# Nanobody mutations against a RelE/ParE family toxin

The nanobody covered a patch of strands and adjoining helices on a type II toxin-antitoxin system RelE/ParE family toxin, where hydrophobic side chains lay among lysines and arginines. The structures and outcomes below came from computation and remain unverified predictions.

Target sequence: MAFKSVTTSYFDKKFSKLTNKNETFKRQVINKLKEIRQHPEIGEPKSHALRGLRGLHISEHFVVVYLIFKDYVIFINLDHHDKAYDPNTMKRLIRRLLEDERLLAALEISDITVDDFARFVTTVGT

Starting nanobody: EVQLVESGGGLVQAGGFLRLSCELRGSTFDNEAMAWFRQAPGKEREFVAGMGVNTEYGEFVKGRFTISRDNAKSTVYLQMSSLKPEDTAIYFCARSFSLLVSEEESQYYYWGRGTQVTVSS

Computed backbone of the complex, before any changes:
Amino acid sequence: MAFKSVTTSYFDKKFSKLTNKNETFKRQVINKLKEIRQHPEIGEPKSHALRGLRGLHISEHFVVVYLIFKDYVIFINLDHHDKAYDPNTMKRLIRRLLEDERLLAALEISDITVDDFARFVTTVGT
Amino acid sequence: EVQLVESGGGLVQAGGFLRLSCELRGSTFDNEAMAWFRQAPGKEREFVAGMGVNTEYGEFVKGRFTISRDNAKSTVYLQMSSLKPEDTAIYFCARSFSLLVSEEESQYYYWGRGTQVTVSS
Repeated sequence: MAFKSVTTSYFDKKFSKLTNKNETFKRQVINKLKEIRQHPEIGEPKSHALRGLRGLHISEHFVVVYLIFKDYVIFINLDHHDKAYDPNTMKRLIRRLLEDERLLAALEISDITVDDFARFVTTVGT
Repeated sequence: EVQLVESGGGLVQAGGFLRLSCELRGSTFDNEAMAWFRQAPGKEREFVAGMGVNTEYGEFVKGRFTISRDNAKSTVYLQMSSLKPEDTAIYFCARSFSLLVSEEESQYYYWGRGTQVTVSS
């Protein structure tokens, strides 16, 4: 099925920082985001402290981290594989999902309540 | 309050040109994708062009239209040339949930009111 995508404010900043002066890498990232939007299941499901997250390599060194909620793909992080899954960073980013204006706007348009999303967020990284 | 305000529509002869503008008010560009859609009488809304971290065009455009942006003015443009009668439509500006351009209107959460473009033969 067709999925809707949302990029969080944090993801946008990381995207800009990492791709600013590398057009080849930028195109690689864009192509992978499109692929994930079409087929969200292709990313490796994570477990334990990262349960609920999925990751997909863009190159040998970089990973995109995302969530699937209903018909949304939510892009959370883009970083070197050594840093992308840092537990403290992920915990903070997951907590801040409930404050992301772009994501909240997407949920409102889809008639998804903040409570439903908040319950989903509590299941991530148990 | 976030608003998208289109301008630049009008009546033009076939083969002519127009430049549409869409000003984002109440916010600044954060690299979120912006797009133009159009809707002709009796037809479904269709994707014309989008610009985010990538740039995409509807298949029917065939090099006739160019999307661009001026970040200092928080404005996205659609430069239309070689206009045909079948380009007659209301043109809508839209803002996405993400950095990625999409042809699917469901990916856009703010919409302008639209501006009429009429191309006479």

Numbering runs sequentially along each chain, without an antibody scheme. All mutations were in the binder, and each step was compared with the working design, the best one up to that point.

## Step 1: p.Glu32Leu

Honestly, the p.Glu32Leu mutant looked like an improvement in the prediction. In CDR1, Glu32 had formed a salt bridge with target Arg102. Leucine gave that up but still lay against the arginine, while binder Leu100 gained contact with target Ile30. Nonpolar packing may have suited this spot better than a charge pair. The mutation was kept.

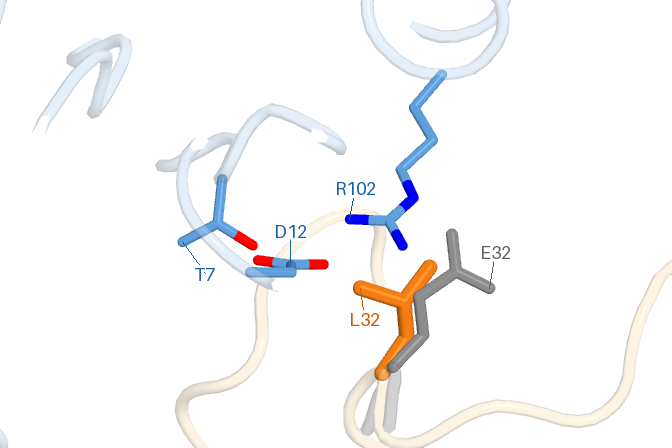
Close-up of p.Glu32Leu, with the old side chain in gray, the new one in orange and target Thr7, Asp12 and Arg102 in blue. Here and below, any dashes link polar atoms that lie close in one sampled model; the discussion ignores those that don't recur across predictions.

## Step 2: p.Asp30Leu + p.Leu100Trp + p.Ser102Asn + p.Ser106Gly

With the working design as the baseline, this set sharply lowered predicted affinity. Binder position 30 lost its salt bridge to target Arg102, while positions 102 and 106 stayed peripheral. Trp100 reached target Thr7 and Phe75, but binder Phe97 and Leu99 lost their backbone hydrogen bonds to Thr7. The bulky ring may have displaced CDR3, although it was not tested alone. The set was dropped.

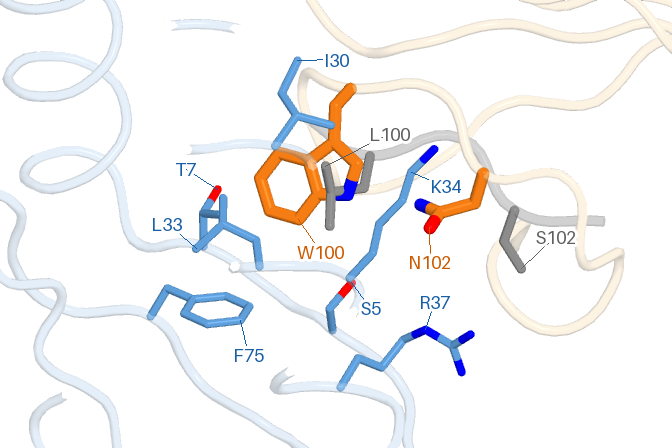
Mutations p.Leu100Trp and p.Ser102Asn with target Thr7, Ile30, Leu33, Lys34, Arg37 and Phe75.

## Step 3: p.Leu32Tyr + p.Asn54Ser + p.Leu99Phe + p.Leu100Phe

The model suggested that this combination left affinity far lower than before. No reliable binding arrangement emerged, so new contacts could not be read. The original residues had touched target Arg102, Phe15, Ile30 and Leu33, among others. Three added rings might have crowded the interface, but no single mutation could be blamed, and none was retained.

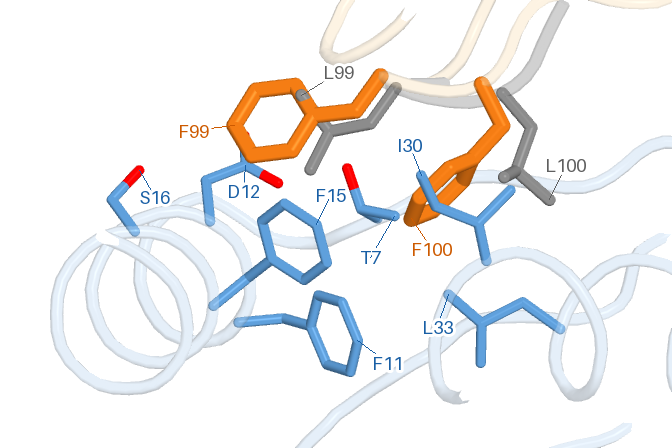
Mutations p.Leu99Phe and p.Leu100Phe with target Thr7, Asp12, Phe15, Ile30 and Leu33.

## Step 4: p.Leu99Tyr

The p.Leu99Tyr mutation rendered the binder much less potent at binding, as predicted by the model. Leu99 in CDR3 had nestled against target Thr7, Asp12 and Phe15, with a backbone hydrogen bond to Thr7. The tyrosine variant could not be placed with confidence, suggesting too little room for its ring. Leucine stayed.

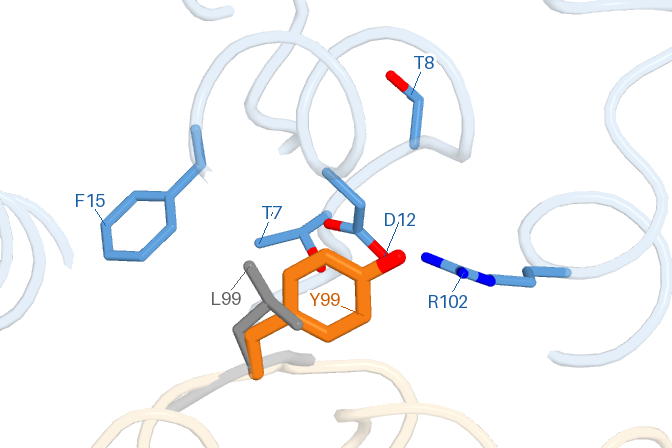
Mutation p.Leu99Tyr, overlaid on the earlier design's pose, with target Thr7, Asp12 and Phe15.

## Step 5: p.Asp30Glu + p.Phe97Tyr + p.Leu100Asn + p.Tyr109Trp

Put simply, this set was expected to make the binder stick far less tightly. Its position on the target became uncertain. Binder Phe97 and Tyr109 had shared the surface around target Ala106 and Ile109, and binder Leu100 had covered target Ile30 and Leu33. Enlarging the rings or putting a polar amide on that hydrophobic patch could each have hurt. The set was discarded.

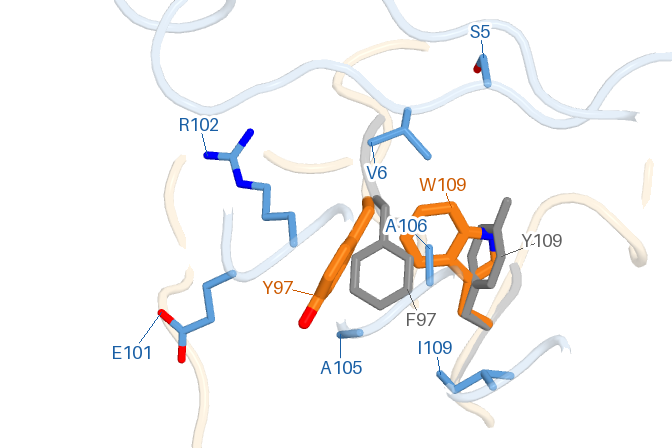
Mutations p.Phe97Tyr and p.Tyr109Trp, overlaid on the earlier design's pose, with target Val6, Arg102, Ala106 and Ile109.

## Step 6: p.Ser106Thr

The p.Ser106Thr mutant honestly looked like a wash in the model. Serine and threonine at this CDR3 position both only grazed target Lys4, so the extra methyl group probably had little to engage. Serine was retained.

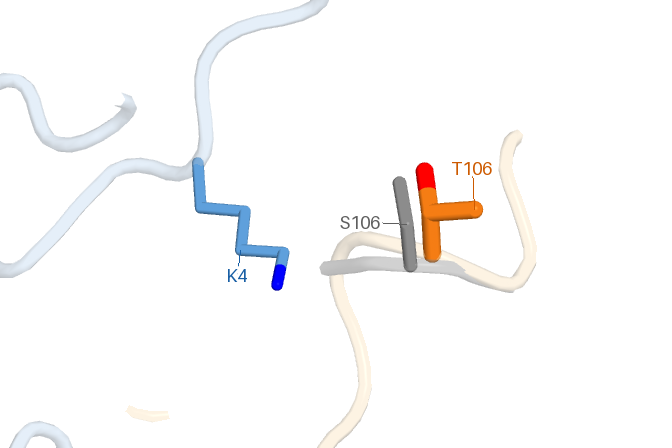
Mutation p.Ser106Thr beside target Lys4.

## Step 7: p.Leu100Phe

Relative to the working design, p.Leu100Phe greatly lowered computed affinity. Leucine had spanned target Ile30, Leu33, Lys34 and Arg37, whereas phenylalanine held only Leu33 and Lys34. Binder Ser98 also lost its hydrogen bond to target Ser5, and gains at binder Val53 and Gln107 did not compensate. A flat ring apparently fitted this helix face less well than a branched chain. Leucine remained.

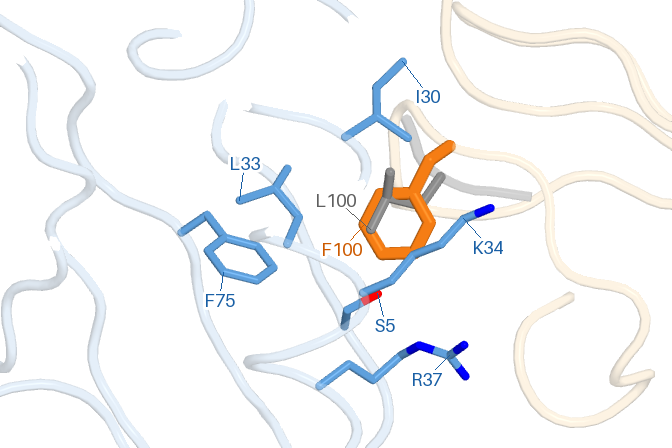
Mutation p.Leu100Phe with target Ser5, Ile30, Leu33, Lys34 and Arg37.

## Step 8: p.Glu56Leu

The model indicated that p.Glu56Leu left affinity lower than before. Glu56 in CDR2 had formed a salt bridge with target Lys34, and leucine found no lasting partner. Unlike at binder position 32, no packing remained once the charge was gone, which probably explained the loss. Glutamate was kept.

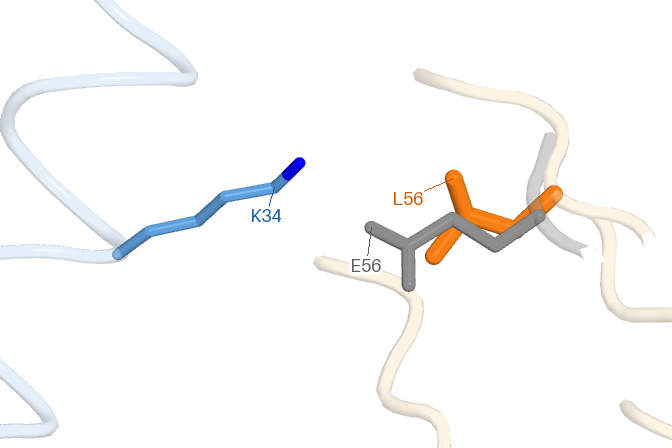
Mutation p.Glu56Leu beside target Lys34.

## Step 9: p.Leu99Ile

In the prediction, p.Leu99Ile rendered the binder more potent at binding the target. Isoleucine preserved the backbone hydrogen bond to target Thr7 and the packing against Thr7, Asp12 and Phe15, and also reached Phe11. Binder Val53 gained a backbone hydrogen bond to target Lys26, and binder Tyr109 met target Lys4. Branching nearer the backbone seemed to improve the fit without adding bulk. Ile99 joined the working design.

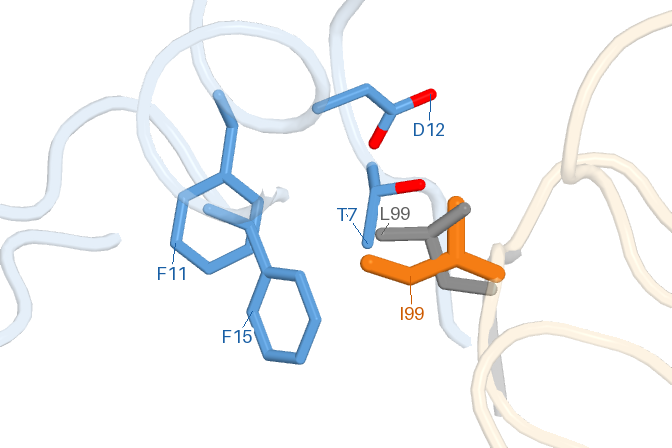
Mutation p.Leu99Ile with target Thr7, Phe11, Asp12 and Phe15.

## Step 10: p.Val53Trp

Put simply, p.Val53Trp was predicted to loosen the binder's hold considerably. Valine in CDR2 had rested on target Phe15 and Ile30. Tryptophan touched Phe15 and Ser16 instead and lost the hydrogen bond to Lys26, while binder Ile99 lost packing against target Thr7 and Phe11. The indole was probably too large for this space. It was not adopted.

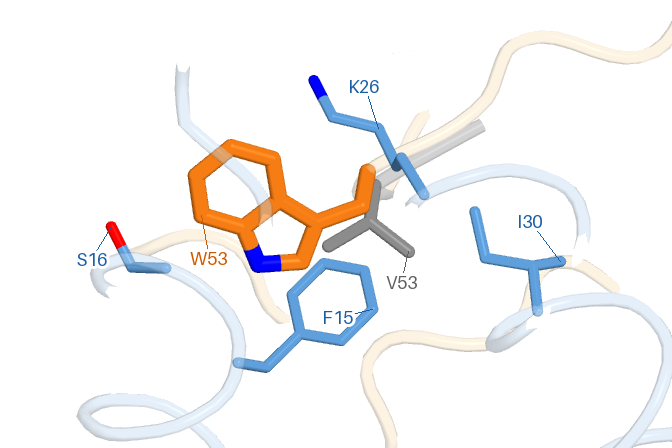
Mutation p.Val53Trp with target Phe15, Ser16, Lys26 and Ile30.

## Step 11: p.Val53Ile + p.Asn54Glu + p.Phe97Tyr + p.Val101Asp

Honestly, this mutant looked like a step backward in the model. Binder Glu54 added a salt bridge to target Lys34, and Asp101 a backbone hydrogen bond to target Arg37. However, Ile53 lacked the bond to target Lys26, Tyr97 no longer reached target Ile109, and binder Ile99 and Leu100 lost some packing. The polar gains seemingly could not offset these losses, though individual effects were unresolved. The set was dropped.

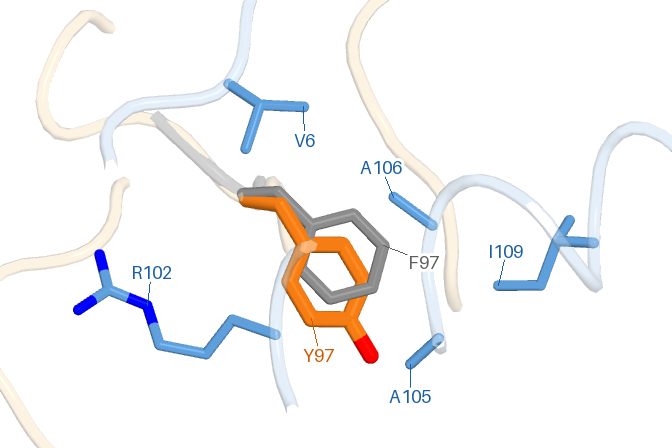
Mutation p.Phe97Tyr with target Val6, Arg102, Ala105, Ala106 and Ile109.

## Step 12: p.Ser98Tyr

Against the working design, p.Ser98Tyr lowered predicted affinity by a wide margin. Serine in CDR3 had hydrogen-bonded to target Ser5. Tyrosine lost that bond while touching target Ser5, Thr7, Arg37 and Phe75, and binder Glu104 gained a salt bridge to Arg37. Binder Asn54 and Tyr109 lost contacts, suggesting that the ring had unsettled the wider fit. Serine stayed.

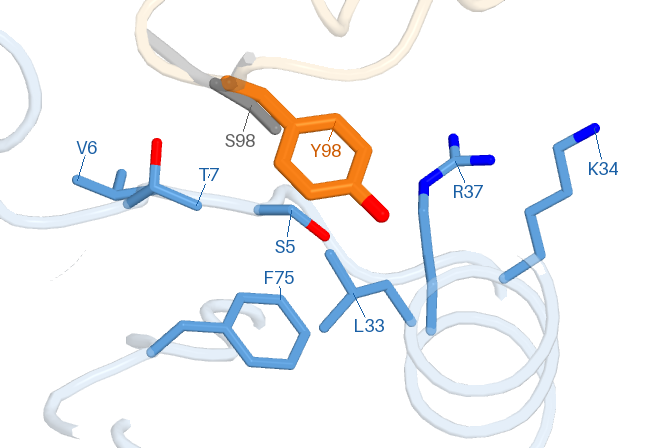
Mutation p.Ser98Tyr with target Ser5, Thr7, Arg37 and Phe75.

## Step 13: p.Ser106Thr

The model suggested that p.Ser106Thr, now alongside binder Ile99, left affinity about where it was. Either side chain again merely brushed target Lys4, consistent with a position at the rim of the interface. The working design was unchanged.

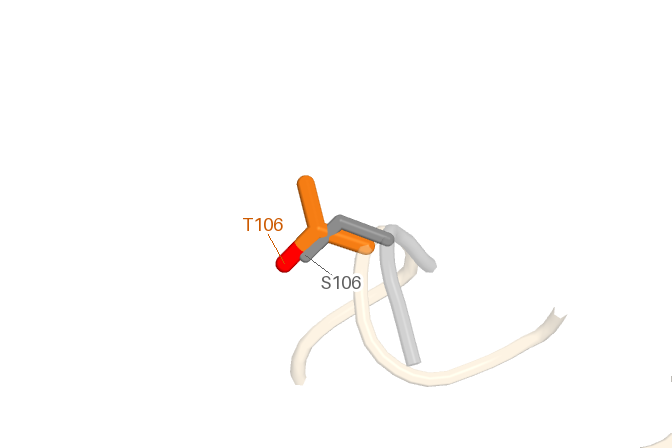
Mutation p.Ser106Thr, with no target residue near enough to be drawn.

## Step 14: p.Gln107Thr

The p.Gln107Thr mutation rendered the binder less potent in computed binding. Glutamine in CDR3 had hydrogen-bonded to the backbone of target Phe3 and Ser5. Threonine still touched target Lys4 but made neither bond, presumably because it was too short. Elsewhere, a backbone hydrogen bond to target Arg37 appeared and the one to Lys26 disappeared. Glutamine was retained.

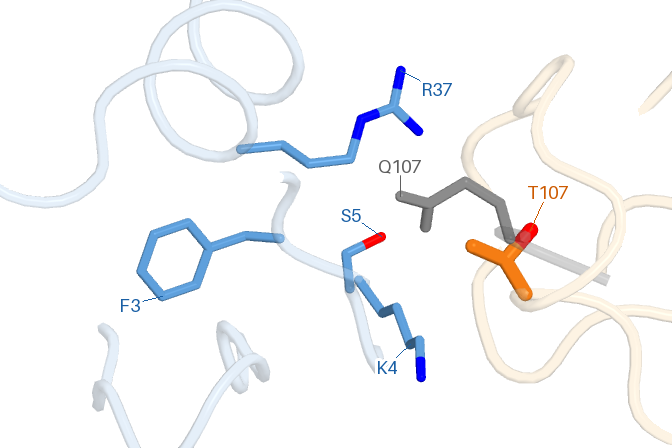
Mutation p.Gln107Thr with target Phe3, Lys4, Ser5 and Arg37.

## Step 15: p.Phe97Gln

In short, p.Phe97Gln was expected to make the binder stick less tightly. Phenylalanine had bridged target Val6 and the helix bearing Arg102, Ala105, Ala106 and Ile109. Glutamine kept the backbone pairing with target Thr7 and added a hydrogen bond to the Arg102 backbone, but lost Ala105 and Ile109. That bond was apparently a poor substitute for hydrophobic coverage. Phenylalanine remained.

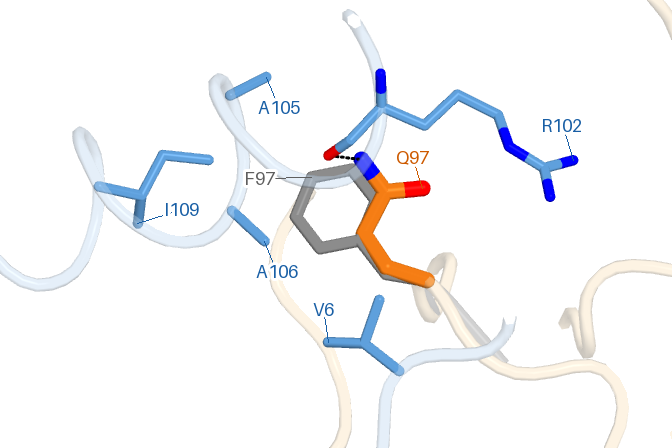
Mutation p.Phe97Gln with target Val6, Arg102, Ala105, Ala106 and Ile109.

## Step 16: p.Asp30Asn + p.Val53Ala + p.Ser106Ala + p.Tyr109Phe

This mutant honestly looked like an improvement in the model. Binder Phe109 kept tyrosine's contacts with target Lys4, Tyr72 and Ile109, and binder Ala106 stayed peripheral. Ala53 still touched target Phe15 and Ile30. Yet the salt bridge from binder position 30 to target Arg102 vanished, as did the bond to target Lys26 and the contact with target Phe11. The contacts did not explain the gain, and no mutation could be credited alone. All four were carried forward.

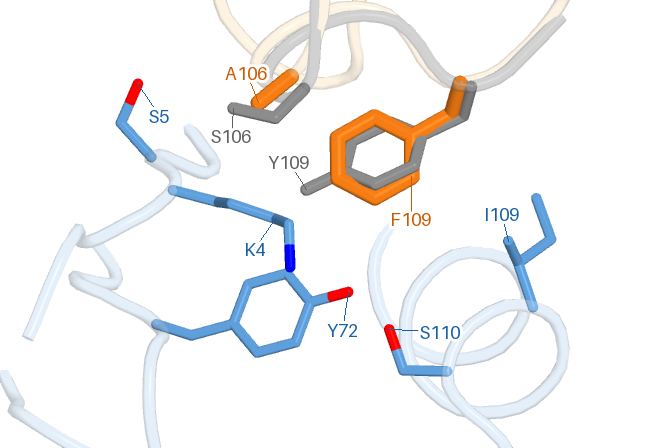
Mutations p.Tyr109Phe and p.Ser106Ala with target Lys4, Tyr72 and Ile109.

## Step 17: p.Glu56Arg + p.Phe97Leu + p.Ile99Leu + p.Leu100Tyr

With the working design as the baseline, this set drastically lowered predicted affinity. No dependable complex was obtained. Arg56 put a positive charge where glutamate had paired with target Lys34, Leu97 removed a well-packed ring, Leu99 reversed an earlier gain, and Tyr100 added a ring where phenylalanine had fared poorly. Any of these could have contributed, and none was kept.

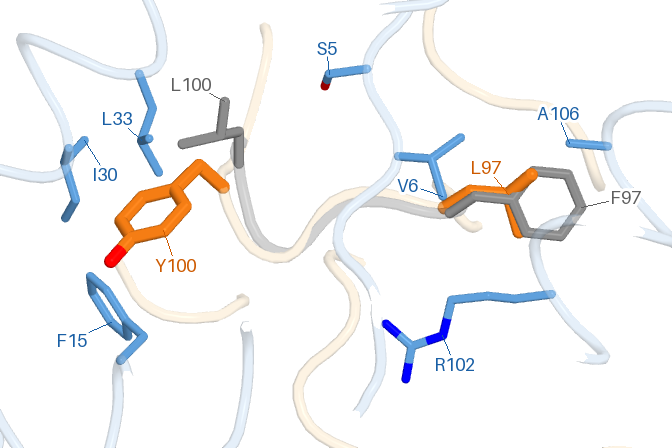
Mutations p.Phe97Leu and p.Leu100Tyr, overlaid on the earlier design's pose, with target Val6, Ile30, Leu33, Arg102 and Ala106.

## The resulting design

The best design came from step 16 and carried p.Asp30Asn + p.Glu32Leu + p.Val53Ala + p.Leu99Ile + p.Ser106Ala + p.Tyr109Phe. It was predicted to bind far better than the starting nanobody, with a confidently modelled interface.

Final sequence: EVQLVESGGGLVQAGGFLRLSCELRGSTFNNLAMAWFRQAPGKEREFVAGMGANTEYGEFVKGRFTISRDNAKSTVYLQMSSLKPEDTAIYFCARSFSILVSEEEAQYFYWGRGTQVTVSS

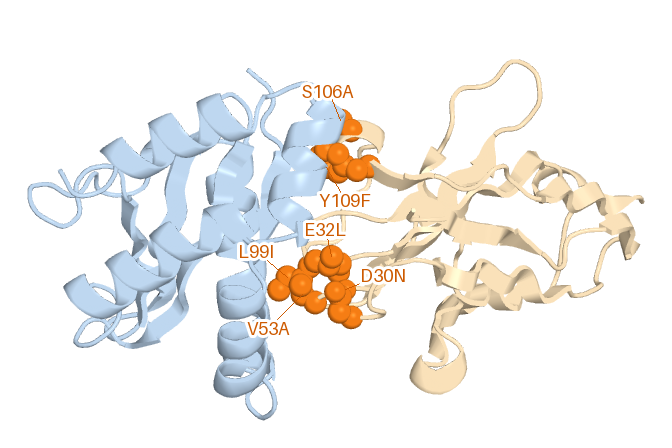
The whole final complex, with the target in pale blue, the binder in pale orange and side chains differing from the start as orange spheres.

## What the predictions favored

CDR3 carried most of the interface. The predictions favored phenylalanine at binder position 97, between target Val6 and Ile109, isoleucine at 99 against target Phe15, and leucine at 100 on target Ile30 and Leu33. Binder Ser98 and Gln107 supplied hydrogen bonds to the target around Ser5, while the backbone at 97 and 99 held target Thr7.

Around this core, the model preferred leucine at binder position 32 against target Arg102, a small side chain at 53, and glutamate at 56 facing target Lys34. Phenylalanine at binder position 109 was compatible with the best result, and position 106 tolerated small substitutions.

The changes to avoid, by these predictions, were aromatic rings at binder positions 53, 98, 99 and 100, a polar replacement for Phe97, shortening Gln107 and removing the charge at 56. Extra contacts did not reliably help when the existing fit was disturbed.